Interviewer: The target is the bacterial protein "Filamentation induced by cAMP protein Fic", possibly one domain of it, and the binder is a nanobody. Here are the two sequences.
Target: MLYLSRYIIRTKQDYYRLLQDVRDTGAWEEWILYILTGIEQTSRQTIRIVQDIQQALMTYKHQIRNDFRFYSQDLINNLFFHPYTKIDFVMRDLKVSRLTATKYLDALAEGDRFLKKAKIGRSNYYINIALFNILAKEETE
Starting nanobody: EVQLVESGGGLVQAGESLRLSCAASGSIASSIEAGWYRQPPGKQREGVAAIIARAIPVYAESVKGRFAISKANAKNTVYLQMNSLRPEDTAVYYCKVDKGLRDYWGQGTQVTVSS

Here is the predicted structure of the unmutated complex.
Amino acid sequence: MLYLSRYIIRTKQDYYRLLQDVRDTGAWEEWILYILTGIEQTSRQTIRIVQDIQQALMTYKHQIRNDFRFYSQDLINNLFFHPYTKIDFVMRDLKVSRLTATKYLDALAEGDRFLKKAKIGRSNYYINIALFNILAKEETE
Amino acid sequence: EVQLVESGGGLVQAGESLRLSCAASGSIASSIEAGWYRQPPGKQREGVAAIIARAIPVYAESVKGRFAISKANAKNTVYLQMNSLRPEDTAVYYCKVDKGLRDYWGQGTQVTVSS
């Protein structure tokens, strides 16, 4: 429950006060309600993140299907499995050559439309822009 | 407009360590890439280490296990710890931060490793 611990950190004055109240007066009901509120809020954040990812996946799926002849469901699944993908991952998942995988990923990165390409050493990393934006927004809350 | 200022470069002997710092004038918490590139004498600039997708460290094979990248979002600073330095690590090191719309580069800091 990483998100519950963030809720506790964000509300730590209430956390410590309610713990003290339990120790001093046995005020367990208010403590339980605080914990349940934290669970509810962190669960709502998780559901929102999943919904946003599903929407971004559907948007990418429709746009890529419409604009690229190499569209496949395996490609969409590869793009959303991690916040980035690589040529080797596409070769493995789509069972295509290195040249073909590079062609697909570079086409999707053209103009930073779907992917952002970063070259570190000899490796090309293709960052899923929509997925990054969803995850980055969640971390700042 | 984000400005990046590198520091921590210098002259060291092979086997020694340096820590590079890159102070940003704005937030780097939501950067799509924050990292270090270097330009050895007479060569093209190359990516050394980066934190991509906000939190994932990646390294060039030549520095993996020797260099460690980190990001302190509260200080808007990217660090590169460079251990076991070799003469071939001699280069101007540039900080890069990419926030999606455009990338930002520092002016570079010289690292020189003598044998």
How does the starting design sit?

Designer: It lies across two target strands and the helix after them. All of this, from the structures to the effects on binding, is computed rather than measured, and may be mistaken. Numbering simply counts along each chain, not by an antibody scheme.

In CDR1, the binder's Ile32 rests on the target's Lys116, Ile127 and Phe132. In CDR2, Ile52 and Ile56 meet Tyr84, Val58 covers Ile120 and Tyr125, and Arg54 reaches the helix, with a salt bridge to Glu139 and a hydrogen bond to the backbone of Leu135. In CDR3, Asp98 forms a salt bridge with Lys116. Framework residues help too: Tyr37 touches Ile120, and Gly47 pairs backbone to backbone with Gly121.

Interviewer: The starting design is the first running best. Take a variant with three neighboring CDR1 mutations, p.Ser30Gly, p.Ser31Ile and p.Ile32Val. Any binding benefit from them?

Designer: None. Together they're a large predicted liability, so the running best stays. Before the change, Ser30 and Ser31 only graze the target's helix near Phe132, while Ile32 is well seated on Lys116, Ile127 and Phe132. Afterwards the model finds no clear placement for the binder, so there are no new contacts to compare and no way to tell which mutation matters most.

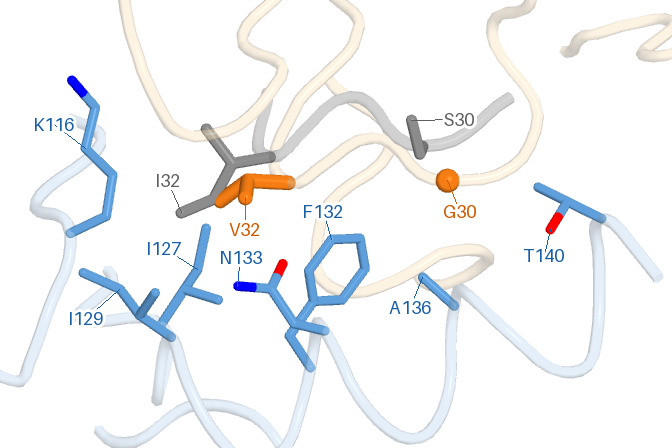
Close-up of p.Ile32Val and p.Ser30Gly, old side chains gray, new ones orange, and target residues including Lys116, Ile127 and Phe132 blue. These views use one predicted model apiece and draw its polar contacts as dashes; the discussion ignores those that don't recur across predictions.

Interviewer: Next, p.Ile32Phe in CDR1, p.Val58Ile in CDR2 and p.Asp98Ala in CDR3. How would you describe their joint impact on binding?

Designer: Negative, most likely, so none is kept. Phe32 holds all of Ile32's contacts and adds Ile129, and Ile58 keeps Ile120 and Tyr125. The clear loss is at position 98, where alanine has no charge to pair with the target's Lys116. Asp103 picks up a salt bridge to that lysine, but the prediction still falls. Losing Asp98's charge may be the reason, though the three mutations aren't separated.

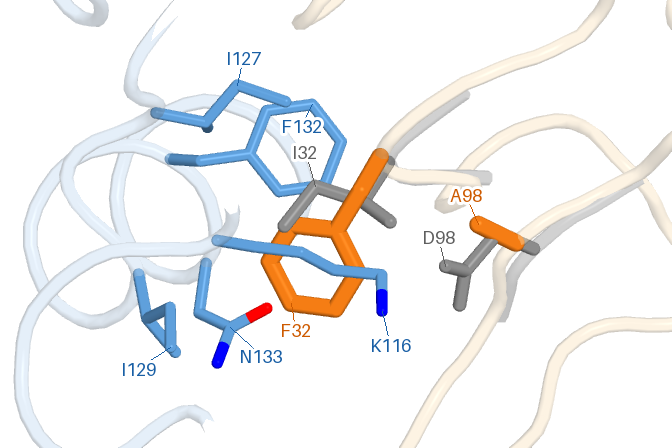
Close-up of p.Ile32Phe and p.Asp98Ala, with the target's Lys116, Ile127, Ile129 and Phe132.

Interviewer: Now p.Ser31Asn in CDR1 with p.Arg54Lys and p.Val58Ile in CDR2. Would that hurt how the binder sticks to the target?

Designer: Yes, it's predicted to hurt badly, and the running best is unchanged. Arg54 starts out against Phe132, Leu135 and Ala136, with its salt bridge to Glu139. Lysine keeps the positive charge, and isoleucine at 58 is only slightly larger than valine, so the substitutions look mild. Yet the predicted complex loses its definition, and the contacts can't explain why.

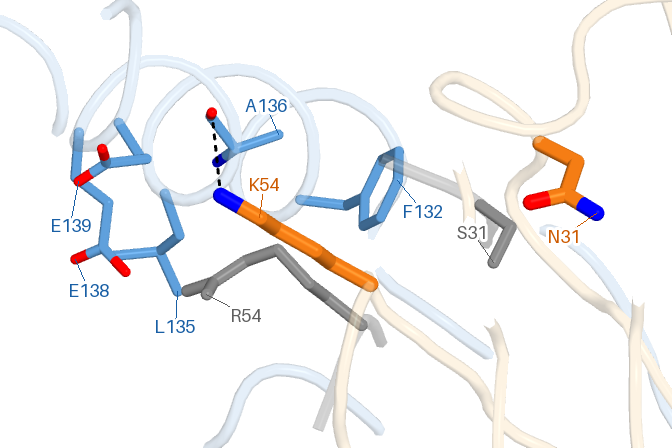
Close-up of p.Arg54Lys and p.Ser31Asn, with the target's Phe132, Leu135, Ala136 and Glu139.

Interviewer: A single mutation this time, p.Ser30Asn in CDR1. True or false: it makes the binder a weaker binder of the target.

Designer: False; it's predicted to become a stronger binder, and Asn30 joins the running best. Serine only brushes Phe132 and Ala136 on the target's helix, whereas asparagine settles against Ala136. The likely reason is size: the longer side chain spans a gap that serine leaves.

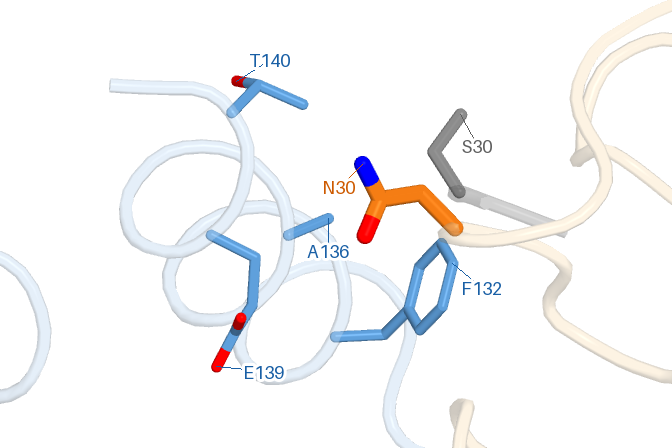
Close-up of p.Ser30Asn, with the target's Phe132, Ala136, Glu139 and Thr140.

Interviewer: With Asn30 in place, consider p.Arg54Leu and p.Ile56Lys in CDR2 plus p.Asp98Phe in CDR3. Any binding benefit?

Designer: No, a predicted liability, and all three are dropped. Leu54 still touches Phe132 and Leu135 but gives up the salt bridge to Glu139 and the hydrogen bond to Leu135's backbone. Lys56 loses Ile56's hold on Tyr84. Phe98 lies against Asp112 and Lys116 without pairing with the lysine's charge. Charge is a plausible culprit: the binder's own Lys96 now sits near the target's Lys116, and Asp98 is no longer there to offset it.

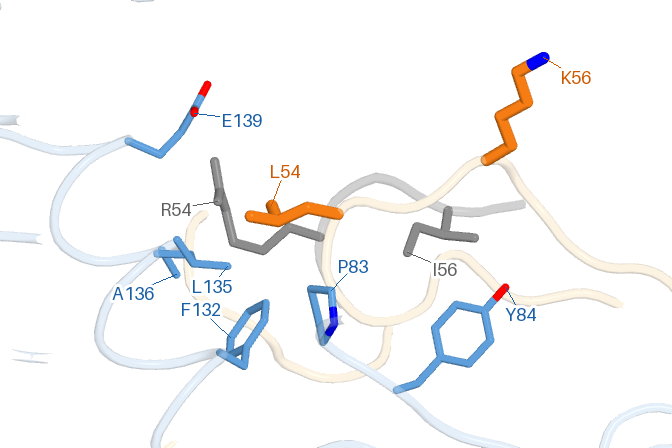
Close-up of p.Arg54Leu and p.Ile56Lys, with the target's Pro83, Tyr84, Phe132, Leu135 and Glu139.

Interviewer: Back to CDR1 for p.Glu33Ile on its own. How would you describe its impact on binding?

Designer: Positive, most likely, so Ile33 is carried forward beside Asn30. Glu33 makes only slight contact with Ala118 and Ile120 on a target strand. Ile33 sits firmly against Lys116, Ala118 and Ile127, probably because a nonpolar side chain suits this largely nonpolar patch better than a charged one. In CDR3, Leu101 also gains Ile129, and Asp103 gains a salt bridge to Lys116.

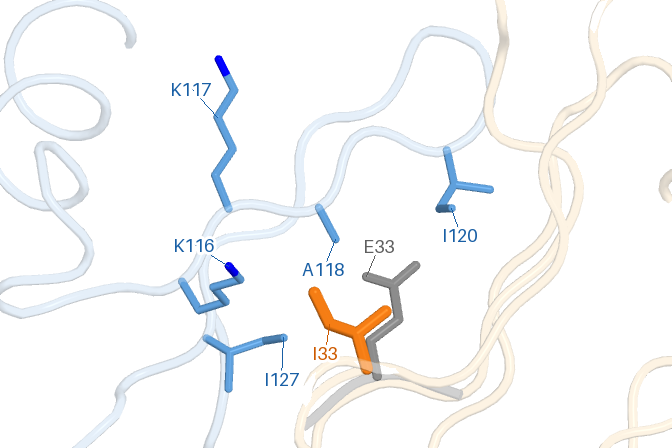
Close-up of p.Glu33Ile, with the target's Lys116, Ala118, Ile120 and Ile127.

Interviewer: Then p.Ile32Val in CDR1 with p.Ile52Leu and p.Arg54Ser in CDR2. Would this variant hurt how the binder sticks?

Designer: Yes, it's predicted to hurt, and the running best stands. Val32 and Leu52 keep the contacts of the isoleucines they replace. Ser54 only skims Phe132, losing the bonds to Glu139 and Leu135's backbone. Further off, Asp98 loses its salt bridge to Lys116, and Asp103 ends up near the target's Asp112, which is also negative. That poorer charge match may explain the drop, but no single mutation can be blamed.

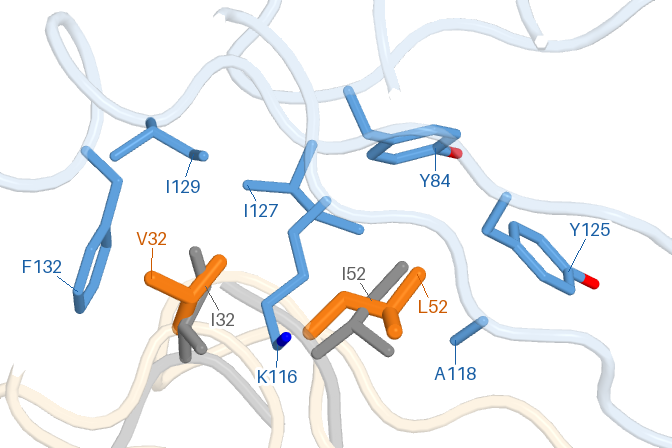
Close-up of p.Ile32Val and p.Ile52Leu, with the target's Tyr84, Lys116, Tyr125, Ile127 and Phe132.

Interviewer: A related set: p.Ile33Leu in CDR1, with p.Ile52Leu and p.Arg54Gly in CDR2. True or false: it makes a weaker binder.

Designer: False; its predicted binding barely shifts, and nothing is carried forward. Leu33 keeps Ala118 but lets go of Lys116 and Ile127. Leu52 again matches isoleucine against Tyr84, Tyr125 and Ile127. Gly54 has no side chain to reach Glu139 or Leu135's backbone. Contacts disappear without a visible cost, and the model doesn't show what makes up for them.

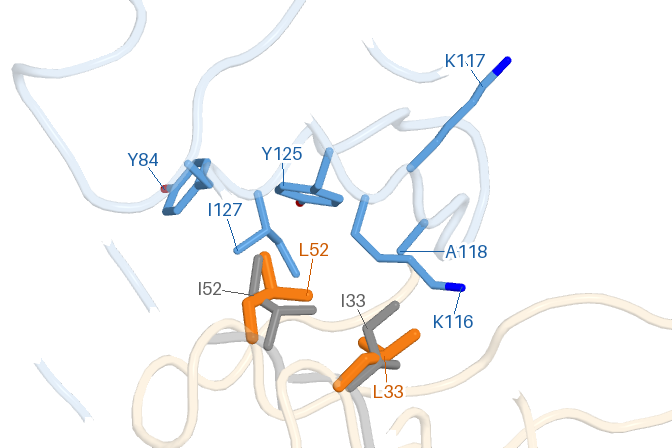
Close-up of p.Ile52Leu and p.Ile33Leu, with the target's Tyr84, Lys116, Ala118, Tyr125 and Ile127.

Interviewer: Now p.Ala29Arg in CDR1 with p.Ile52Leu and p.Ile56Phe in CDR2. Any binding benefit?

Designer: Yes, a predicted benefit, and all three enter the running best. Ala29 has no lasting contact, while Arg29 hydrogen-bonds to the backbone of the target's Glu139. Leu52 holds the same three residues as before. Phe56 goes from Tyr84 alone to a pocket of Tyr16, His82, Pro83 and Tyr84, where a broad aromatic ring plausibly fits well. The gain belongs to the trio, since nothing here separates them.

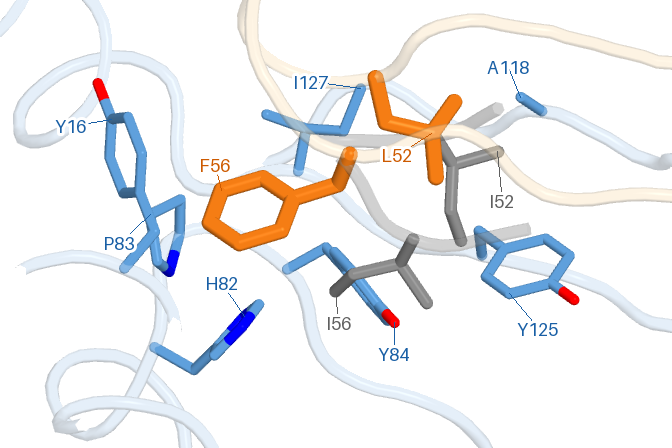
Close-up of p.Ile52Leu and p.Ile56Phe, with the target's Tyr16, His82, Pro83, Tyr84 and Tyr125.

Interviewer: Position 56 again, alone: p.Phe56Asn. How would you describe its impact on binding?

Designer: Negative, most likely, so Phe56 stays. Asparagine keeps no steady contact with Tyr16, His82, Pro83 or Tyr84. Ala55 moves onto Tyr84 and Ala53 onto Phe132, but Ile33 loses Ala118. As this is the only mutation, the predicted loss does trace to position 56, and a small polar side chain is likely a poor stand-in for an aromatic ring here.

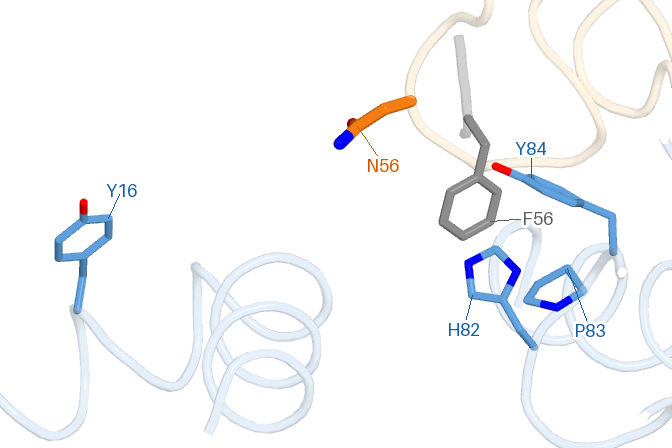
Close-up of p.Phe56Asn, with the target's Tyr16, His82, Pro83 and Tyr84.

Interviewer: Next, p.Asn30Leu and p.Ile32Gln in CDR1 with p.Asp103Tyr in CDR3. Would that hurt how the binder sticks?

Designer: Yes, it's predicted to hurt severely, and none is kept. In the running best, Asn30 lightly touches the helix, Ile32 is surrounded by Lys116, Ile127, Ile129 and Phe132, and Asp103 has its salt bridge to Lys116. The variant has no well-defined predicted placement. Putting polar glutamine among those nonpolar neighbors may contribute, but the three effects can't be untangled.

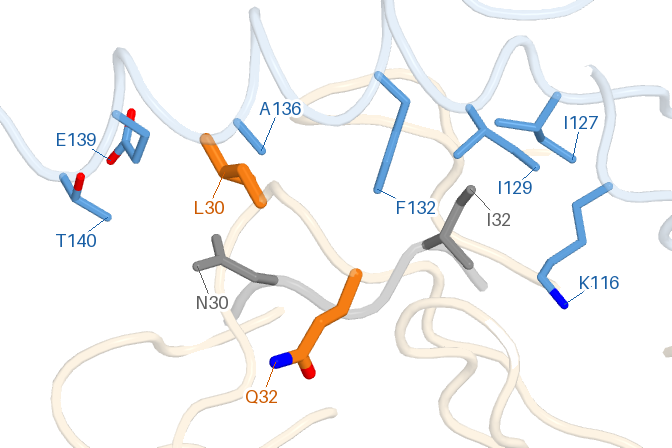
Close-up of p.Ile32Gln and p.Asn30Leu, with the target's Lys116, Ile127, Ile129, Phe132 and Ala136.

Interviewer: Three larger aromatics: p.Ile33Trp in CDR1, with p.Ala55Phe and p.Val58Phe in CDR2. True or false: they make a weaker binder.

Designer: True, it's predicted to become much weaker, and the running best is untouched. Ile33 sits on Lys116, Ala118 and Ile127, Ala55 on Tyr16, and Val58 on Ile120 and Tyr125. With all three enlarged, the model no longer settles on how the binder docks. Crowding is a reasonable guess, but there is no clear contact picture to confirm it.

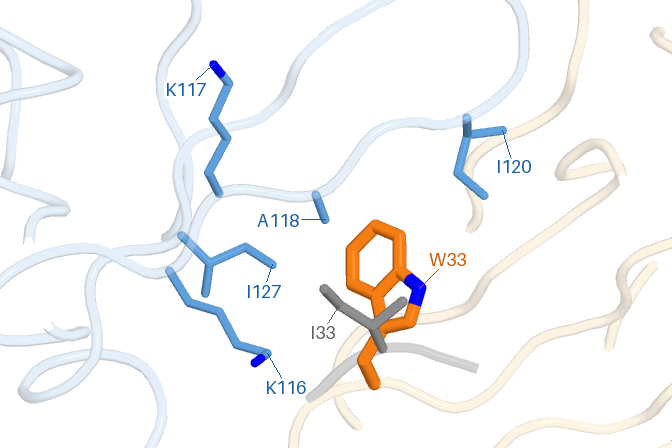
Close-up of p.Ile33Trp, with the target's Lys116, Lys117, Ala118, Ile120 and Ile127.

Interviewer: Now p.Ala53Leu and p.Arg54Pro in CDR2 with p.Asp103Asn in CDR3. Any binding benefit?

Designer: None. It's a large predicted liability, and all three are set aside. Leu53 gains a contact with Phe132. Pro54 still touches Glu139 but loses the salt bridge to it, the hydrogen bond to Ala136's backbone and the contact with Phe132. Asn103, being uncharged, gives up the salt bridge to Lys116, and Leu101 slips off Ile129. The contacts don't say which loss counts most.

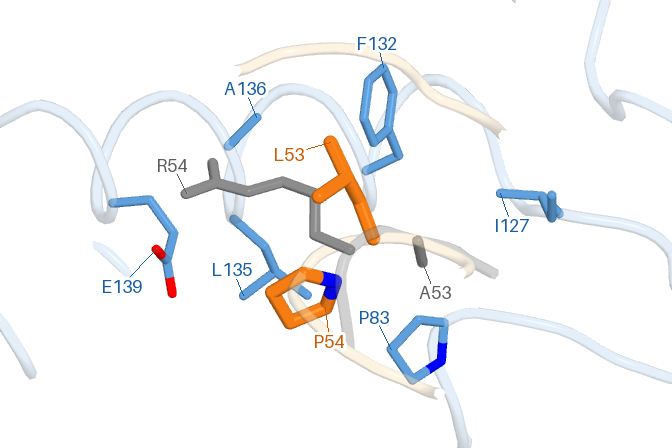
Close-up of p.Arg54Pro and p.Ala53Leu, with the target's Pro83, Phe132, Ala136 and Glu139.

Interviewer: That raises p.Arg54Ser by itself. How would you describe its impact on binding?

Designer: Negligible, most likely, so Arg54 simply stays. Serine is too short to keep the salt bridge to Glu139 or the hydrogen bond to Ala136's backbone, and it just grazes Phe132. Despite that, the prediction hardly moves. Arg54's bonds look impressive, but they seem to add little net strength in this setting.

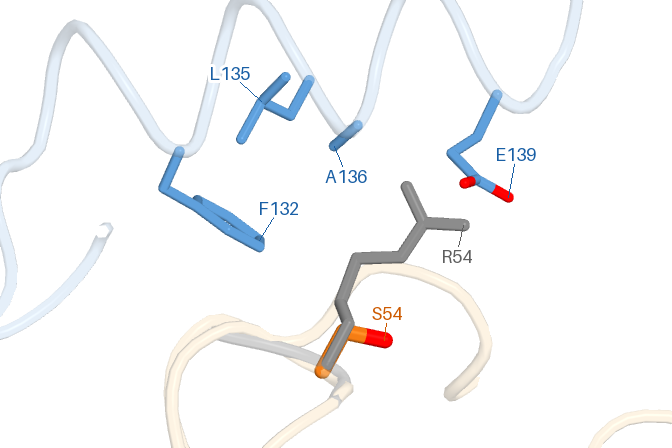
Close-up of p.Arg54Ser, with the target's Phe132, Leu135, Ala136 and Glu139.

Interviewer: And p.Leu101Ile in CDR3, alone. Would it hurt how the binder sticks?

Designer: No, likely no real effect, and Leu101 is retained. Leucine rests on the target's Ile129; isoleucine, equally nonpolar, finds no steady partner. Ile32 also leaves Ile129, and Asp103 loses its salt bridge to Lys116. The contacts don't explain why the prediction holds steady, though they hint that these particular ones aren't decisive.

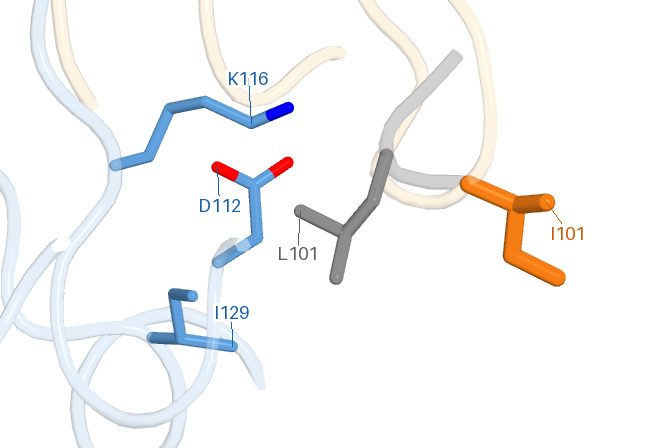
Close-up of p.Leu101Ile, with the target's Asp112, Lys116 and Ile129.

Interviewer: Then p.Arg29Ser in CDR1 with p.Phe56Leu and p.Val58Phe in CDR2. True or false: this makes a weaker binder.

Designer: True, it's predicted to become much weaker, so the running best holds. Ser29 loses the hydrogen bond to Glu139's backbone. Leu56 keeps only Tyr84 out of Phe56's four partners, and Phe58 trades Ile120 for Tyr84. Leucine is smaller and not aromatic, which may be why it fills the pocket poorly, but the blame is shared among three mutations.

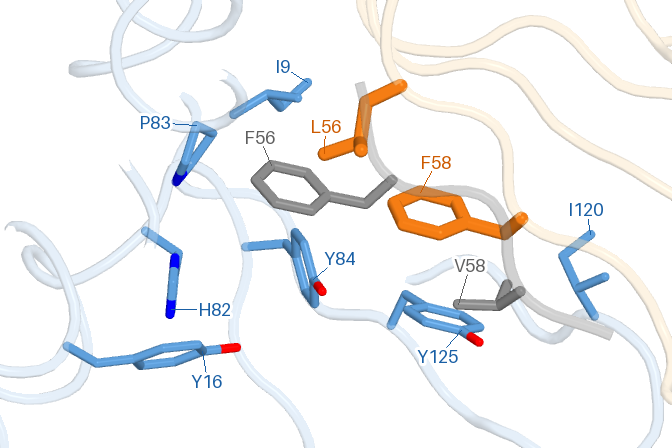
Close-up of p.Phe56Leu and p.Val58Phe, with the target's Tyr16, His82, Pro83, Tyr84, Ile120 and Tyr125.

Interviewer: So which design comes out on top overall?

Designer: The one carrying p.Ala29Arg, p.Ser30Asn, p.Glu33Ile, p.Ile52Leu and p.Ile56Phe, predicted to bind far better than the starting design.
Final nanobody: EVQLVESGGGLVQAGESLRLSCAASGSIRNSIIAGWYRQPPGKQREGVAAILARAFPVYAESVKGRFAISKANAKNTVYLQMNSLRPEDTAVYYCKVDKGLRDYWGQGTQVTVSS

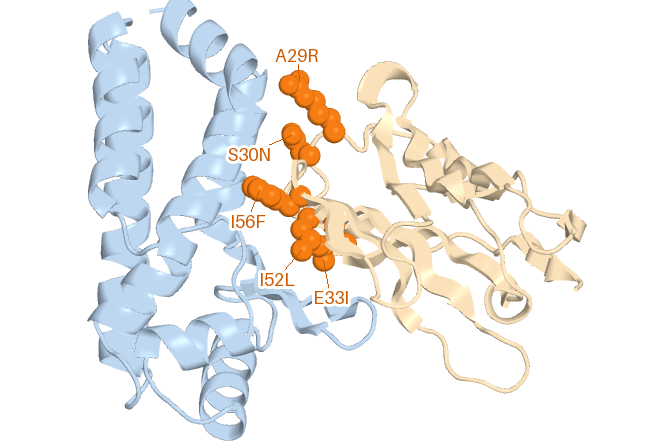
The whole final complex, with the target pale blue, the binder pale orange and the side chains that differ from the start as orange spheres.

Interviewer: What does this target want from a binder?

Designer: The predictions favor a nonpolar center. Position 33 has the cleanest evidence: isoleucine beats glutamate against Ala118 and Ile127. Leucine there appears in a variant that holds level, tryptophan in one that fails. Position 32 also faces nonpolar neighbors, and every variant that replaces its isoleucine does worse, though always alongside other mutations. At 52, isoleucine and leucine make the same contacts.

Position 56 favors a large aromatic for the pocket formed by Tyr16, His82, Pro83 and Tyr84. Asparagine alone is predicted to weaken binding, and the variants with lysine or leucine also fall. Valine is the safer choice at 58, as every variant with isoleucine or phenylalanine there does worse, again never in isolation.

Near the helix, asparagine at 30 is favored over serine, and arginine at 29 is promising but untested alone. Arg54 looks dispensable: serine alone costs nothing noticeable, though that doesn't clear leucine, lysine or proline, which appear only in losing variants.

In CDR3, the target's Lys116 calls for negative charge. Keeping Asp98 is the cautious choice, since both variants that replace it do worse. Asp103 is less certain, because its salt bridge can vanish without a predicted cost. What to avoid is polar or charged side chains in the nonpolar center, several bulky replacements at once, and judging a mutation by its contact list alone.